The binder covered a surface of the SWIM-type domain-containing protein from Chloroflexota made up of an exposed strand edge and the helices beside it. Aromatic and aliphatic side chains lined the space between them, with charged residues around the rim. In the starting design, a minibinder of 72 residues, the first strand paired with the target's strand edge and the first helix lay across the adjacent nonpolar surface.

Target sequence, possibly a single domain of the protein: MLDYAGKIAKAKKYAQERERFRFTQFSVTFSGDNNPHTINFDNGVFHCDCEFFLMHRWCCHTRALEMVLEKMLPETVPA

Starting binder: SANEMEMTLFGEVDTEDEAEASIMVAIENLAELFAPDYELEIKYEASVKFKDGKYKIFLEIKMKKLKKKKHG

Computed backbone of the complex, before any changes:
């Protein structure tokens, strides 16, 4: 078995070599001292419960998740 | 302003080795997104099962900010 550092190195190579690696659905909640909010993704469609997203159909949270997970998601579509 | 992140993920890959690698990459990328300037308490649970010719991944991650990192 690879140790943790070895597993990370292997994962980086896989991420560079495998364009079809995908998380297809997720739900994330950010919480703390302020009101929590939730982002959902299902096969290319983002949703966020923040007011900006409800008005504009995108927000800083959905953009950030899209960028961070870019090679791990199916092609996104407008909400 | 958020102190905590909780996330569930579903995904699929062709091999069991890819499933393990994808879990580790997702955790590292999300930690960098959530709080790159903080030490984090990270807990996760993962399950992988073979179904319909694919390895299906379920991953639950919880992250909590601890203290700020120092830049040297």
């Amino acid at each position: 078995m690879l140790d943790y550092a070895g597993k990370i190195a292997k994962a980086k190579k896989y991420a560079q070599e495998r364009e079809r690696f995908r998380f297809t659905q997720f739900s994330v909640t950010f919480s703390g001292d302020n009101n929590p909010h939730t982002i959902n993704f299902d096969n290319g469609v983002f949703h966020c419960d923040c007011e900006f997203f409800l008005m504009h159909r995108w927000c800083c949270h959905t953009r950030a998740l899209e960028m961070v997970l870019e090679k791990m998601l199916p092609e996104t579509v407008p909400a | 302003s958020a102190n905590e992140m909780e996330m569930t993920l579903f995904g699929e890959v062709d091999t069991e080795d890819e499933a393990e690698a994808s879990i580790m990459v997702a955790i590292e990328n999300l930690a960098e997104l959530f709080a790159p300037d903080y030490e984090l308490e990270i807990k996760y649970e993962a399950s992988v099962k073979f179904k319909d010719g694919k390895y299906k991944i379920f991953l639950e991650i919880k992250m909590k900010k601890l203290k700020k990192k120092k830049h040297g």

All structures and effects on binding were computed with a model, and none was measured. Each round edited the template, meaning the best design up to that point.

## Round 1: Ala26 and Leu30

In the binder's helix, alanine 26 was changed to glutamate and leucine 30 to isoleucine. Ala26 had rested on target Phe23, while Leu30 had only grazed target Leu65 and Val68. Predicted binding was essentially unchanged, and the edits were not kept. Glu26 still met Phe23, presumably through its methylene groups, but Ile30 had no lasting contact with the target, and binder Val25 lost its packing with target Met72.

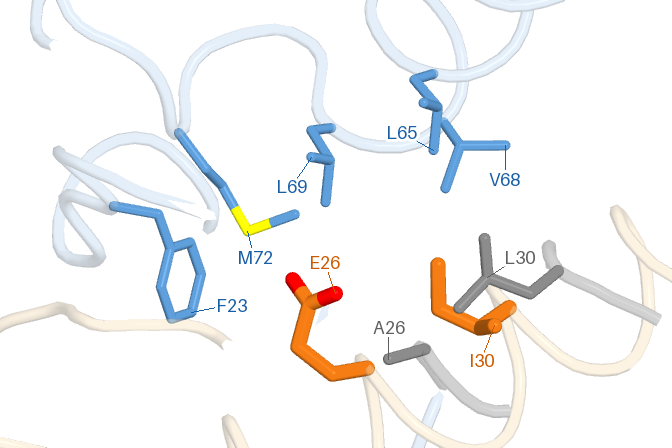
Alanine 26 to glutamate and leucine 30 to isoleucine, with old side chains in gray, new ones in orange, and target Phe23, Leu65, Val68, Leu69 and Met72 in blue. These views use one predicted model apiece and draw its polar contacts as dashes; the discussion ignores those that don't recur across predictions.

## Round 2: Leu9 and Glu18

This round combined leucine 9 to tyrosine in the binder's strand with glutamate 18 to tyrosine in its helix. Leu9 had lain against target Phe23 and Phe26, and Glu18 against target Tyr14. The pair was computed to be neutral, so the template stood. Tyr9 retained both phenylalanine contacts. Tyr18 touched target Tyr14, Arg20 and Phe21 and hydrogen bonded to target Glu17 and Arg20, while binder Asp17 also reached Tyr14. Why these added contacts brought no benefit was unclear.

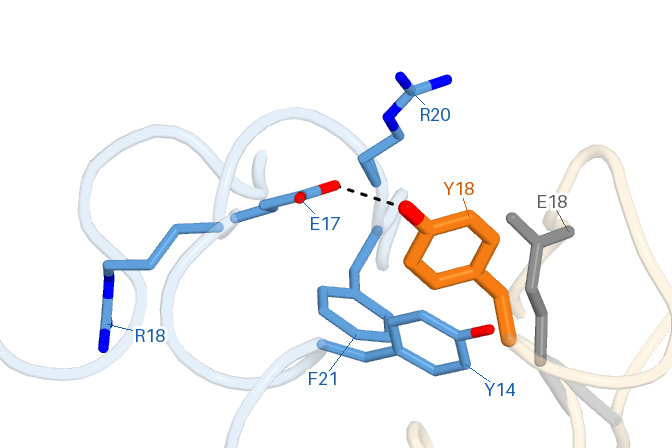
Glutamate 18 to tyrosine, shown with target Tyr14, Glu17, Arg20 and Phe21.

## Round 3: Phe10 and Asp17

Binder phenylalanine 10 was changed to isoleucine and aspartate 17 to serine. Phe10 had made backbone hydrogen bonds with target Thr24 and Gln25 and leaned on Gln25, while Asp17, in the helix, had formed a salt bridge with target Lys10. The modelled interface held level, and neither edit was adopted. Ile10 preserved the strand contacts and added a hydrogen bond from its backbone to Thr24. The salt bridge disappeared, as did the contact of binder Asn3 with target Gly32. Position 10 probably worked mainly through its backbone.

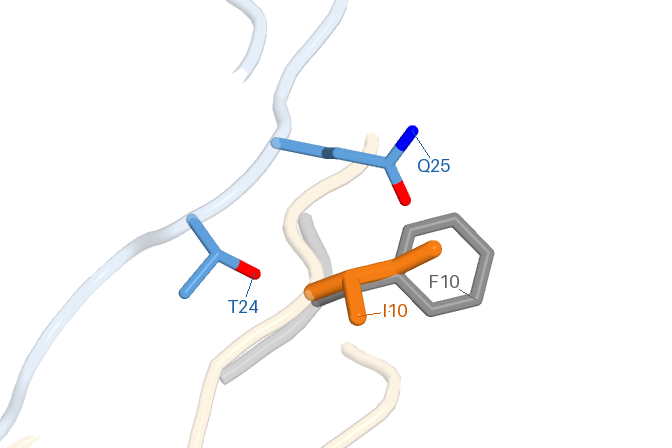
Phenylalanine 10 to isoleucine, beside target Thr24 and Gln25.

## Round 4: Leu33

Leucine 33, which sat on the binder's helix against target Ala64, Leu65 and Val68, was changed to aspartate. The variant was predicted to bind more weakly and was set aside. It could not be placed reliably on the target, leaving its contacts unknown. A likely cause was the cost of stripping water from a carboxylate to bury it against three nonpolar side chains.

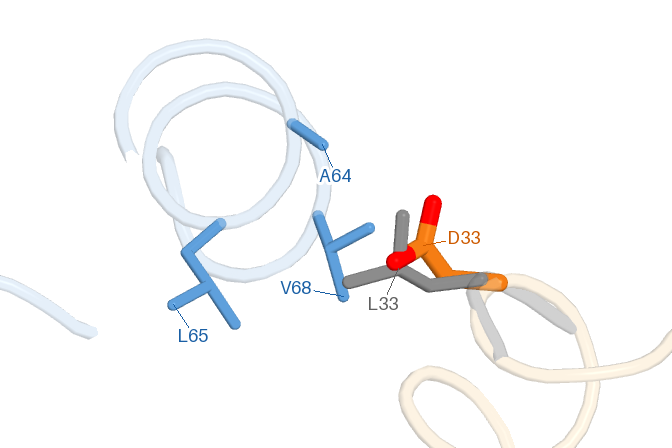
Leucine 33 to aspartate, with target Ala64, Leu65 and Val68.

## Round 5: Asp17

Binder aspartate 17, the salt bridge partner of target Lys10, was changed to glutamine. This made no appreciable difference to predicted binding, and the template was retained. Gln17 found no stable partner on the target. As in round 3, the ion pair appeared dispensable, perhaps because water competes well for charges at the edge of an interface.

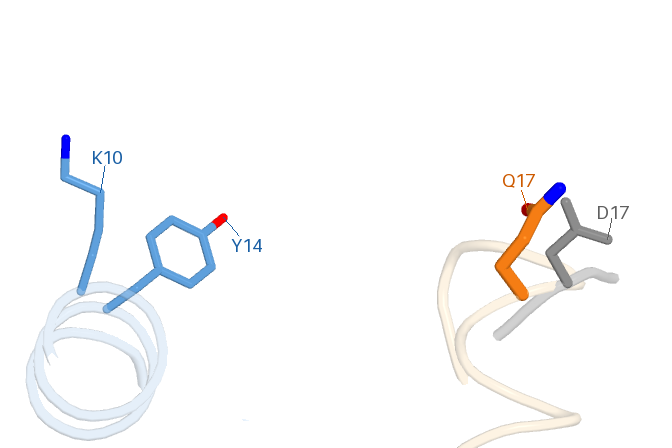
Aspartate 17 to glutamine, with target Lys10 and Tyr14.

## Round 6: Thr8 and Val13

The binder's strand received two edits, threonine 8 to isoleucine and valine 13 to alanine. Thr8 had paired with the backbone of target Ser27, and Val13 had lightly brushed target Phe21. The combination was computed to be unfavorable and was dropped. No dependable bound arrangement emerged. Alanine favors strands less than valine does and offers less nonpolar surface, which may have mattered, but the effects of the two edits could not be separated.

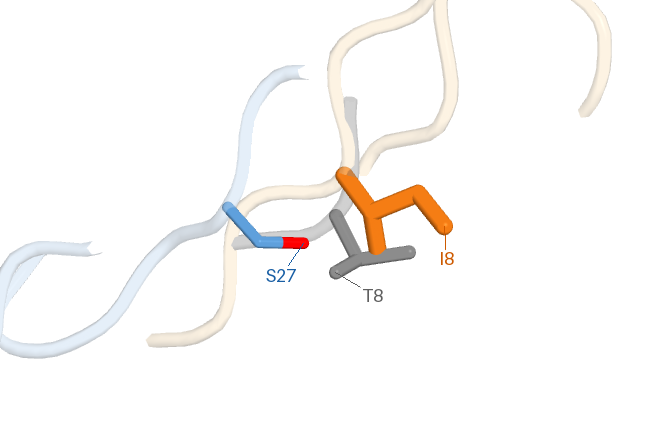
Threonine 8 to isoleucine, next to target Ser27.

## Round 7: Ser22 and Val25

In the binder's helix, serine 22 was changed to glycine and valine 25 to phenylalanine. Ser22 had pressed against target Phe21 and Phe23, and Val25 against target Met72. The modelled interface improved, and both edits entered the template.

Gly22 made only slight contact with the two aromatic rings, while Phe25 reached target Ala15 and Arg18 as well as Met72. Removing a polar hydroxyl from an aromatic patch could have helped, as could the larger surface of Phe25. This round alone did not distinguish between them.

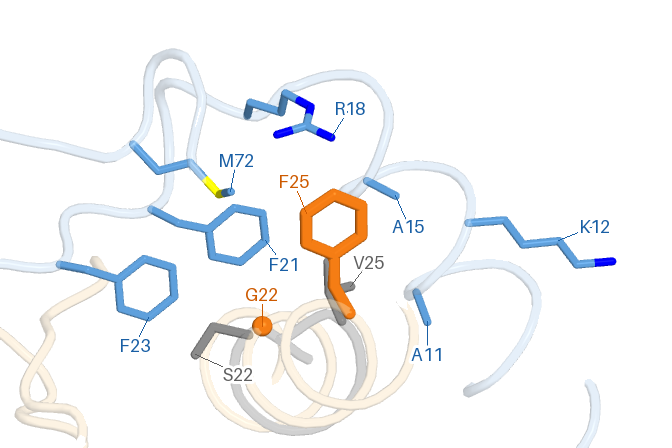
Serine 22 to glycine and valine 25 to phenylalanine, among target residues including Ala15, Arg18, Phe21, Phe23 and Met72.

## Round 8: Leu33

Binder leucine 33, still seated on target Ala64, Leu65 and Val68, was changed to tryptophan. The variant was predicted to bind about as tightly as the template, which kept leucine. Trp33 covered the same patch and extended to target Phe30. Binder Ala2 and Asn3 also gained hydrogen bonds to target Asp33 and Gly32, respectively. Set beside round 4, this suggested that the site needed nonpolar character and tolerated extra bulk without rewarding it.

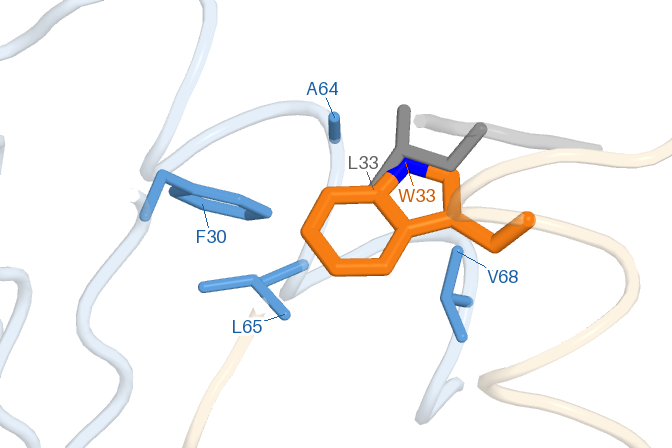
Leucine 33 to tryptophan, with target Phe30, Ala64, Leu65 and Val68.

## Round 9: Asn3

At the start of the binder's strand, asparagine 3 was changed to phenylalanine. Asn3 had shared a backbone hydrogen bond with target Ser31 and touched target Gly32. The computed effect was neutral, and the edit was not carried forward. Phe3 merely skimmed Ser31, and binder Ala2 came away from target Phe30, suggesting that this end of the strand contributed little.

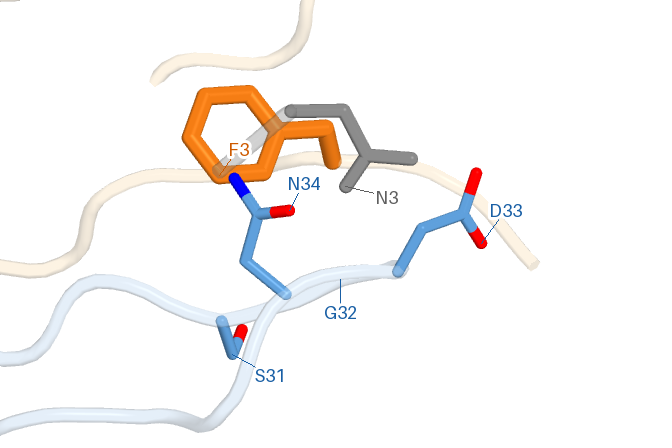
Asparagine 3 to phenylalanine, near target Ser31, Gly32, Asp33 and Asn34.

## Round 10: Ala2

Alanine 2, in the binder's opening loop and in contact with target Phe30, was changed to serine. The modelled interface neither improved nor deteriorated, and alanine stayed. Ser2 had only marginal contact with target Phe30 and Ser31, again consistent with a minor role for the binder's amino terminus.

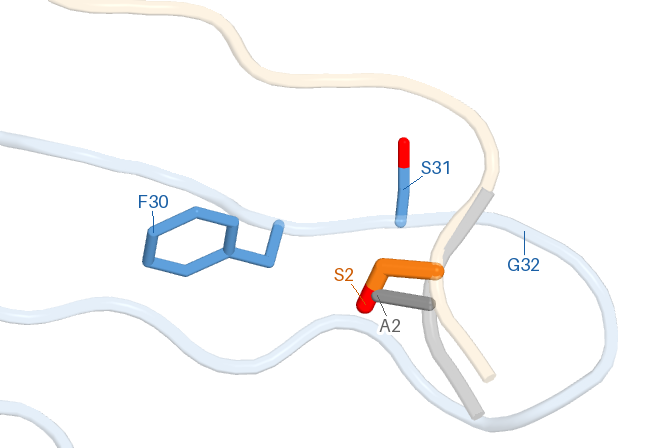
Alanine 2 to serine, alongside target Phe30, Ser31 and Gly32.

## Round 11: Glu20

Glutamate 20 of the binder's helix, which had lain against target Lys7 and formed a salt bridge with it, was changed to glutamine. Predicted affinity remained about the same, and the template was left alone. Gln20 made no persistent contact with the target. Since glutamine keeps roughly the shape of glutamate without its charge, this peripheral ion pair also seemed to add little.

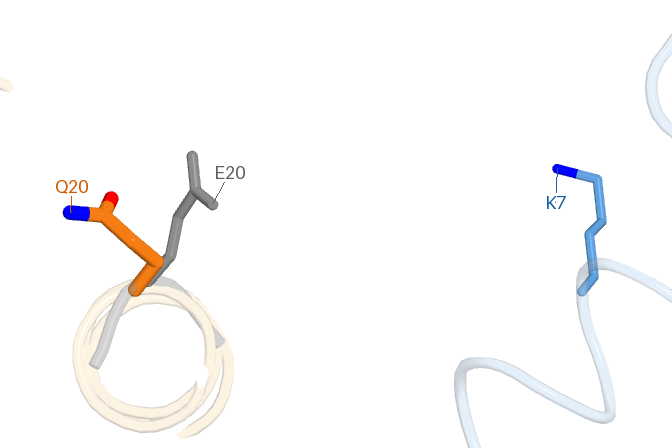
Glutamate 20 to glutamine, shown with target Lys7.

## Round 12: Asn29

Asparagine 29 of the binder's helix was changed to alanine. In the template, Asn29 had made only glancing contact with target Arg18 and Val68. The variant was predicted to bind more tightly and became the template. Ala29 only just reached Val68, so new contacts did not explain the gain. Alanine may have stabilized the helix, or avoided the cost of holding a polar amide beside a nonpolar surface.

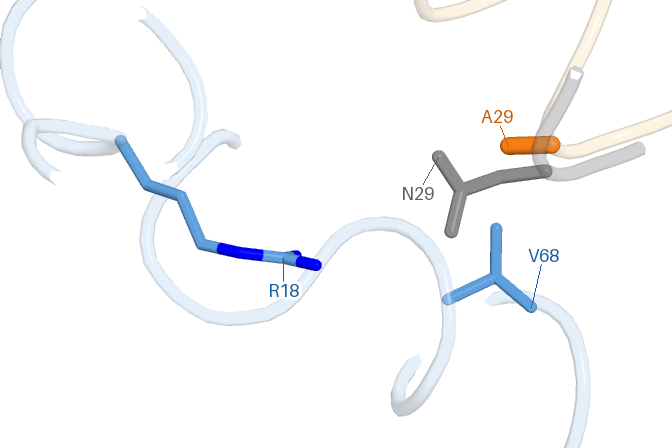
Asparagine 29 to alanine, with target Arg18 and Val68.

## Round 13: Glu12 and Phe34

Glutamate 12 to serine in the binder's strand was paired with phenylalanine 34 to leucine in its helix. Glu12 had hydrogen bonded to target Arg22, backbone to backbone, and Phe34 had rested on target Phe30. The modelled interface deteriorated, and both edits were discarded. Ser12 and Leu34 kept those same partners, so the contacts gave no clear explanation. Either less charge attraction to Arg22 or the loss of aromatic packing could have been responsible.

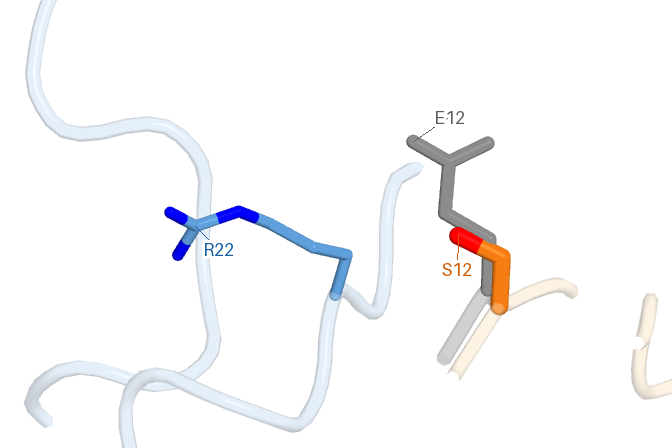
Glutamate 12 to serine, beside target Arg22.

## Round 14: Phe10

Binder phenylalanine 10, paired through its backbone with target Thr24 and Gln25 and lying against the latter, was changed to tyrosine. The edit was computed to be neutral and was not retained. Tyr10 reproduced the same contacts. Together with the isoleucine of round 3, this suggested that strand pairing mattered more here than the exact side chain.

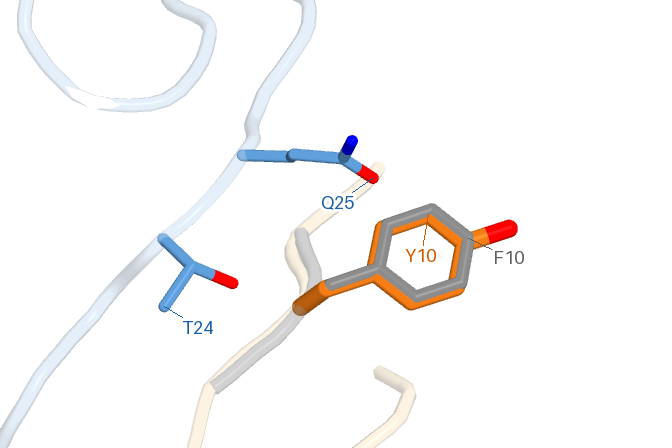
Phenylalanine 10 to tyrosine, with target Thr24 and Gln25.

## Round 15: Phe25

Binder phenylalanine 25, which touched target Ala15, Arg18 and Met72, was changed to tyrosine. Predicted binding matched that of the template, which stayed in place. Tyr25 remained against Ala15 and Met72 and hydrogen bonded to Arg18 and the backbone of target Val68, while binder Asp17 gained contact with target Tyr14. The new bonds may only have repaid the cost of taking the hydroxyl out of water.

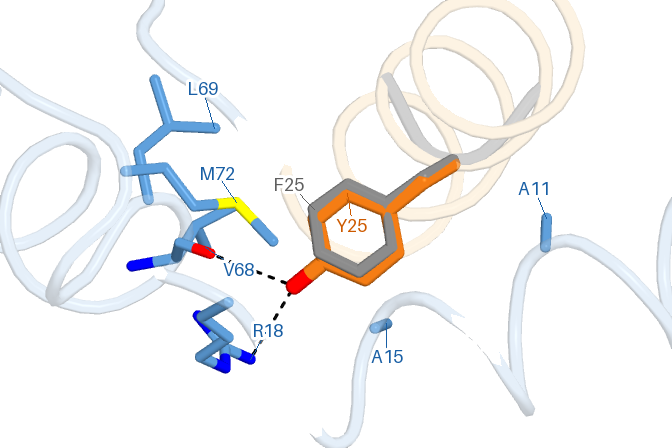
Phenylalanine 25 to tyrosine, among target residues including Ala15, Arg18, Val68 and Met72.

## Round 16: Phe25

Binder phenylalanine 25, in contact with target Ala15, Arg18 and Met72, was changed to valine, the residue of the starting design. The edit was computed to be favorable and was kept. Val25 nestled against target Ala15, Phe21 and Met72. Binder Asp17 and Ala21 gained packing with target Lys10 and Ala11, respectively, and the backbone of binder Phe10 gained a hydrogen bond to target Thr24.

The smaller side chain may have let the helix settle closer than either aromatic ring allowed. The result also pointed to Gly22 as the source of the gain in round 7, although that edit was never tested alone and Ala29 had since been introduced.

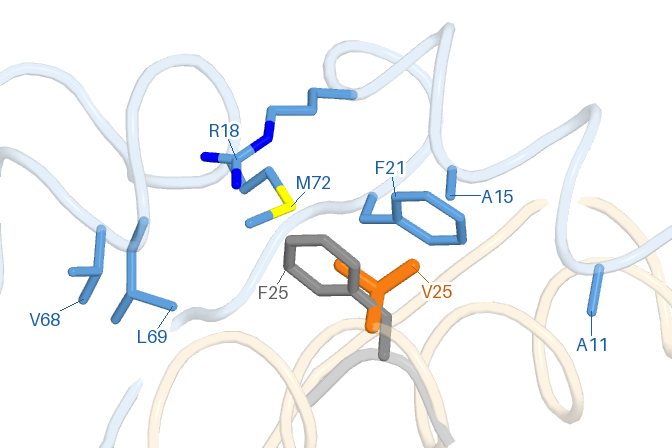
Phenylalanine 25 to valine, among target residues including Ala11, Ala15, Phe21 and Met72.

## The final design

Best design overall: SANEMEMTLFGEVDTEDEAEAGIMVAIEALAELFAPDYELEIKYEASVKFKDGKYKIFLEIKMKKLKKKKHG

This design differed from the start by serine 22 to glycine and asparagine 29 to alanine. It was predicted to bind far more tightly, and its interface was modelled with confidence.

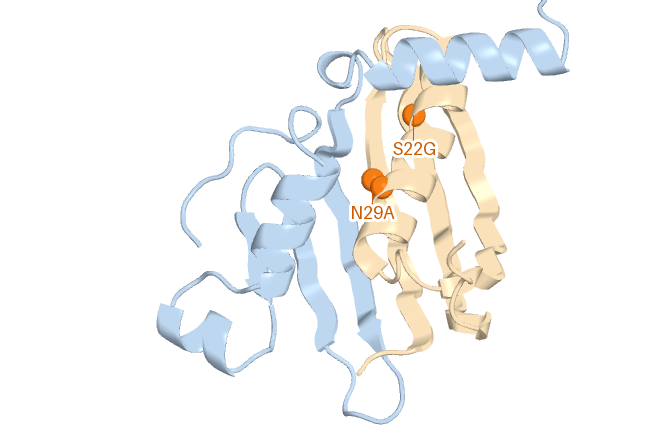
The whole final complex, with the target in pale blue, the binder in pale orange, and the sites of serine 22 to glycine and asparagine 29 to alanine as orange spheres.

## What the predictions favored

The predictions favored a binder that paired one strand with the target's exposed edge and laid a closely fitting helix beside it. Binder positions 3, 4, 6, 8, 10 and 12 supplied backbone hydrogen bonds along the target from Ser31 to Arg22. Nonpolar binder residues Met5, Met7, Leu9 and Val13 covered target Phe30, Val28, Phe26, Phe23 and Phe21.

Along the binder's helix, the preferred face was small and free of polar side chains, with Ala21, Gly22, Val25, Ala26 and Ala29, although position 26 tolerated glutamate. Position 33 called for a hydrophobic residue, either leucine or tryptophan, against target Ala64, Leu65 and Val68. The salt bridges from binder positions 17 and 20 were individually dispensable, and added contacts from larger aromatic residues did not reliably help.

The predictions argued against aspartate at binder position 33, asparagine at 29 and, in the final setting, an aromatic ring at 25. They also supported keeping binder Thr8 with Val13, and Glu12 with Phe34, since editing either pair was computed to be unfavorable and the residue responsible was not isolated.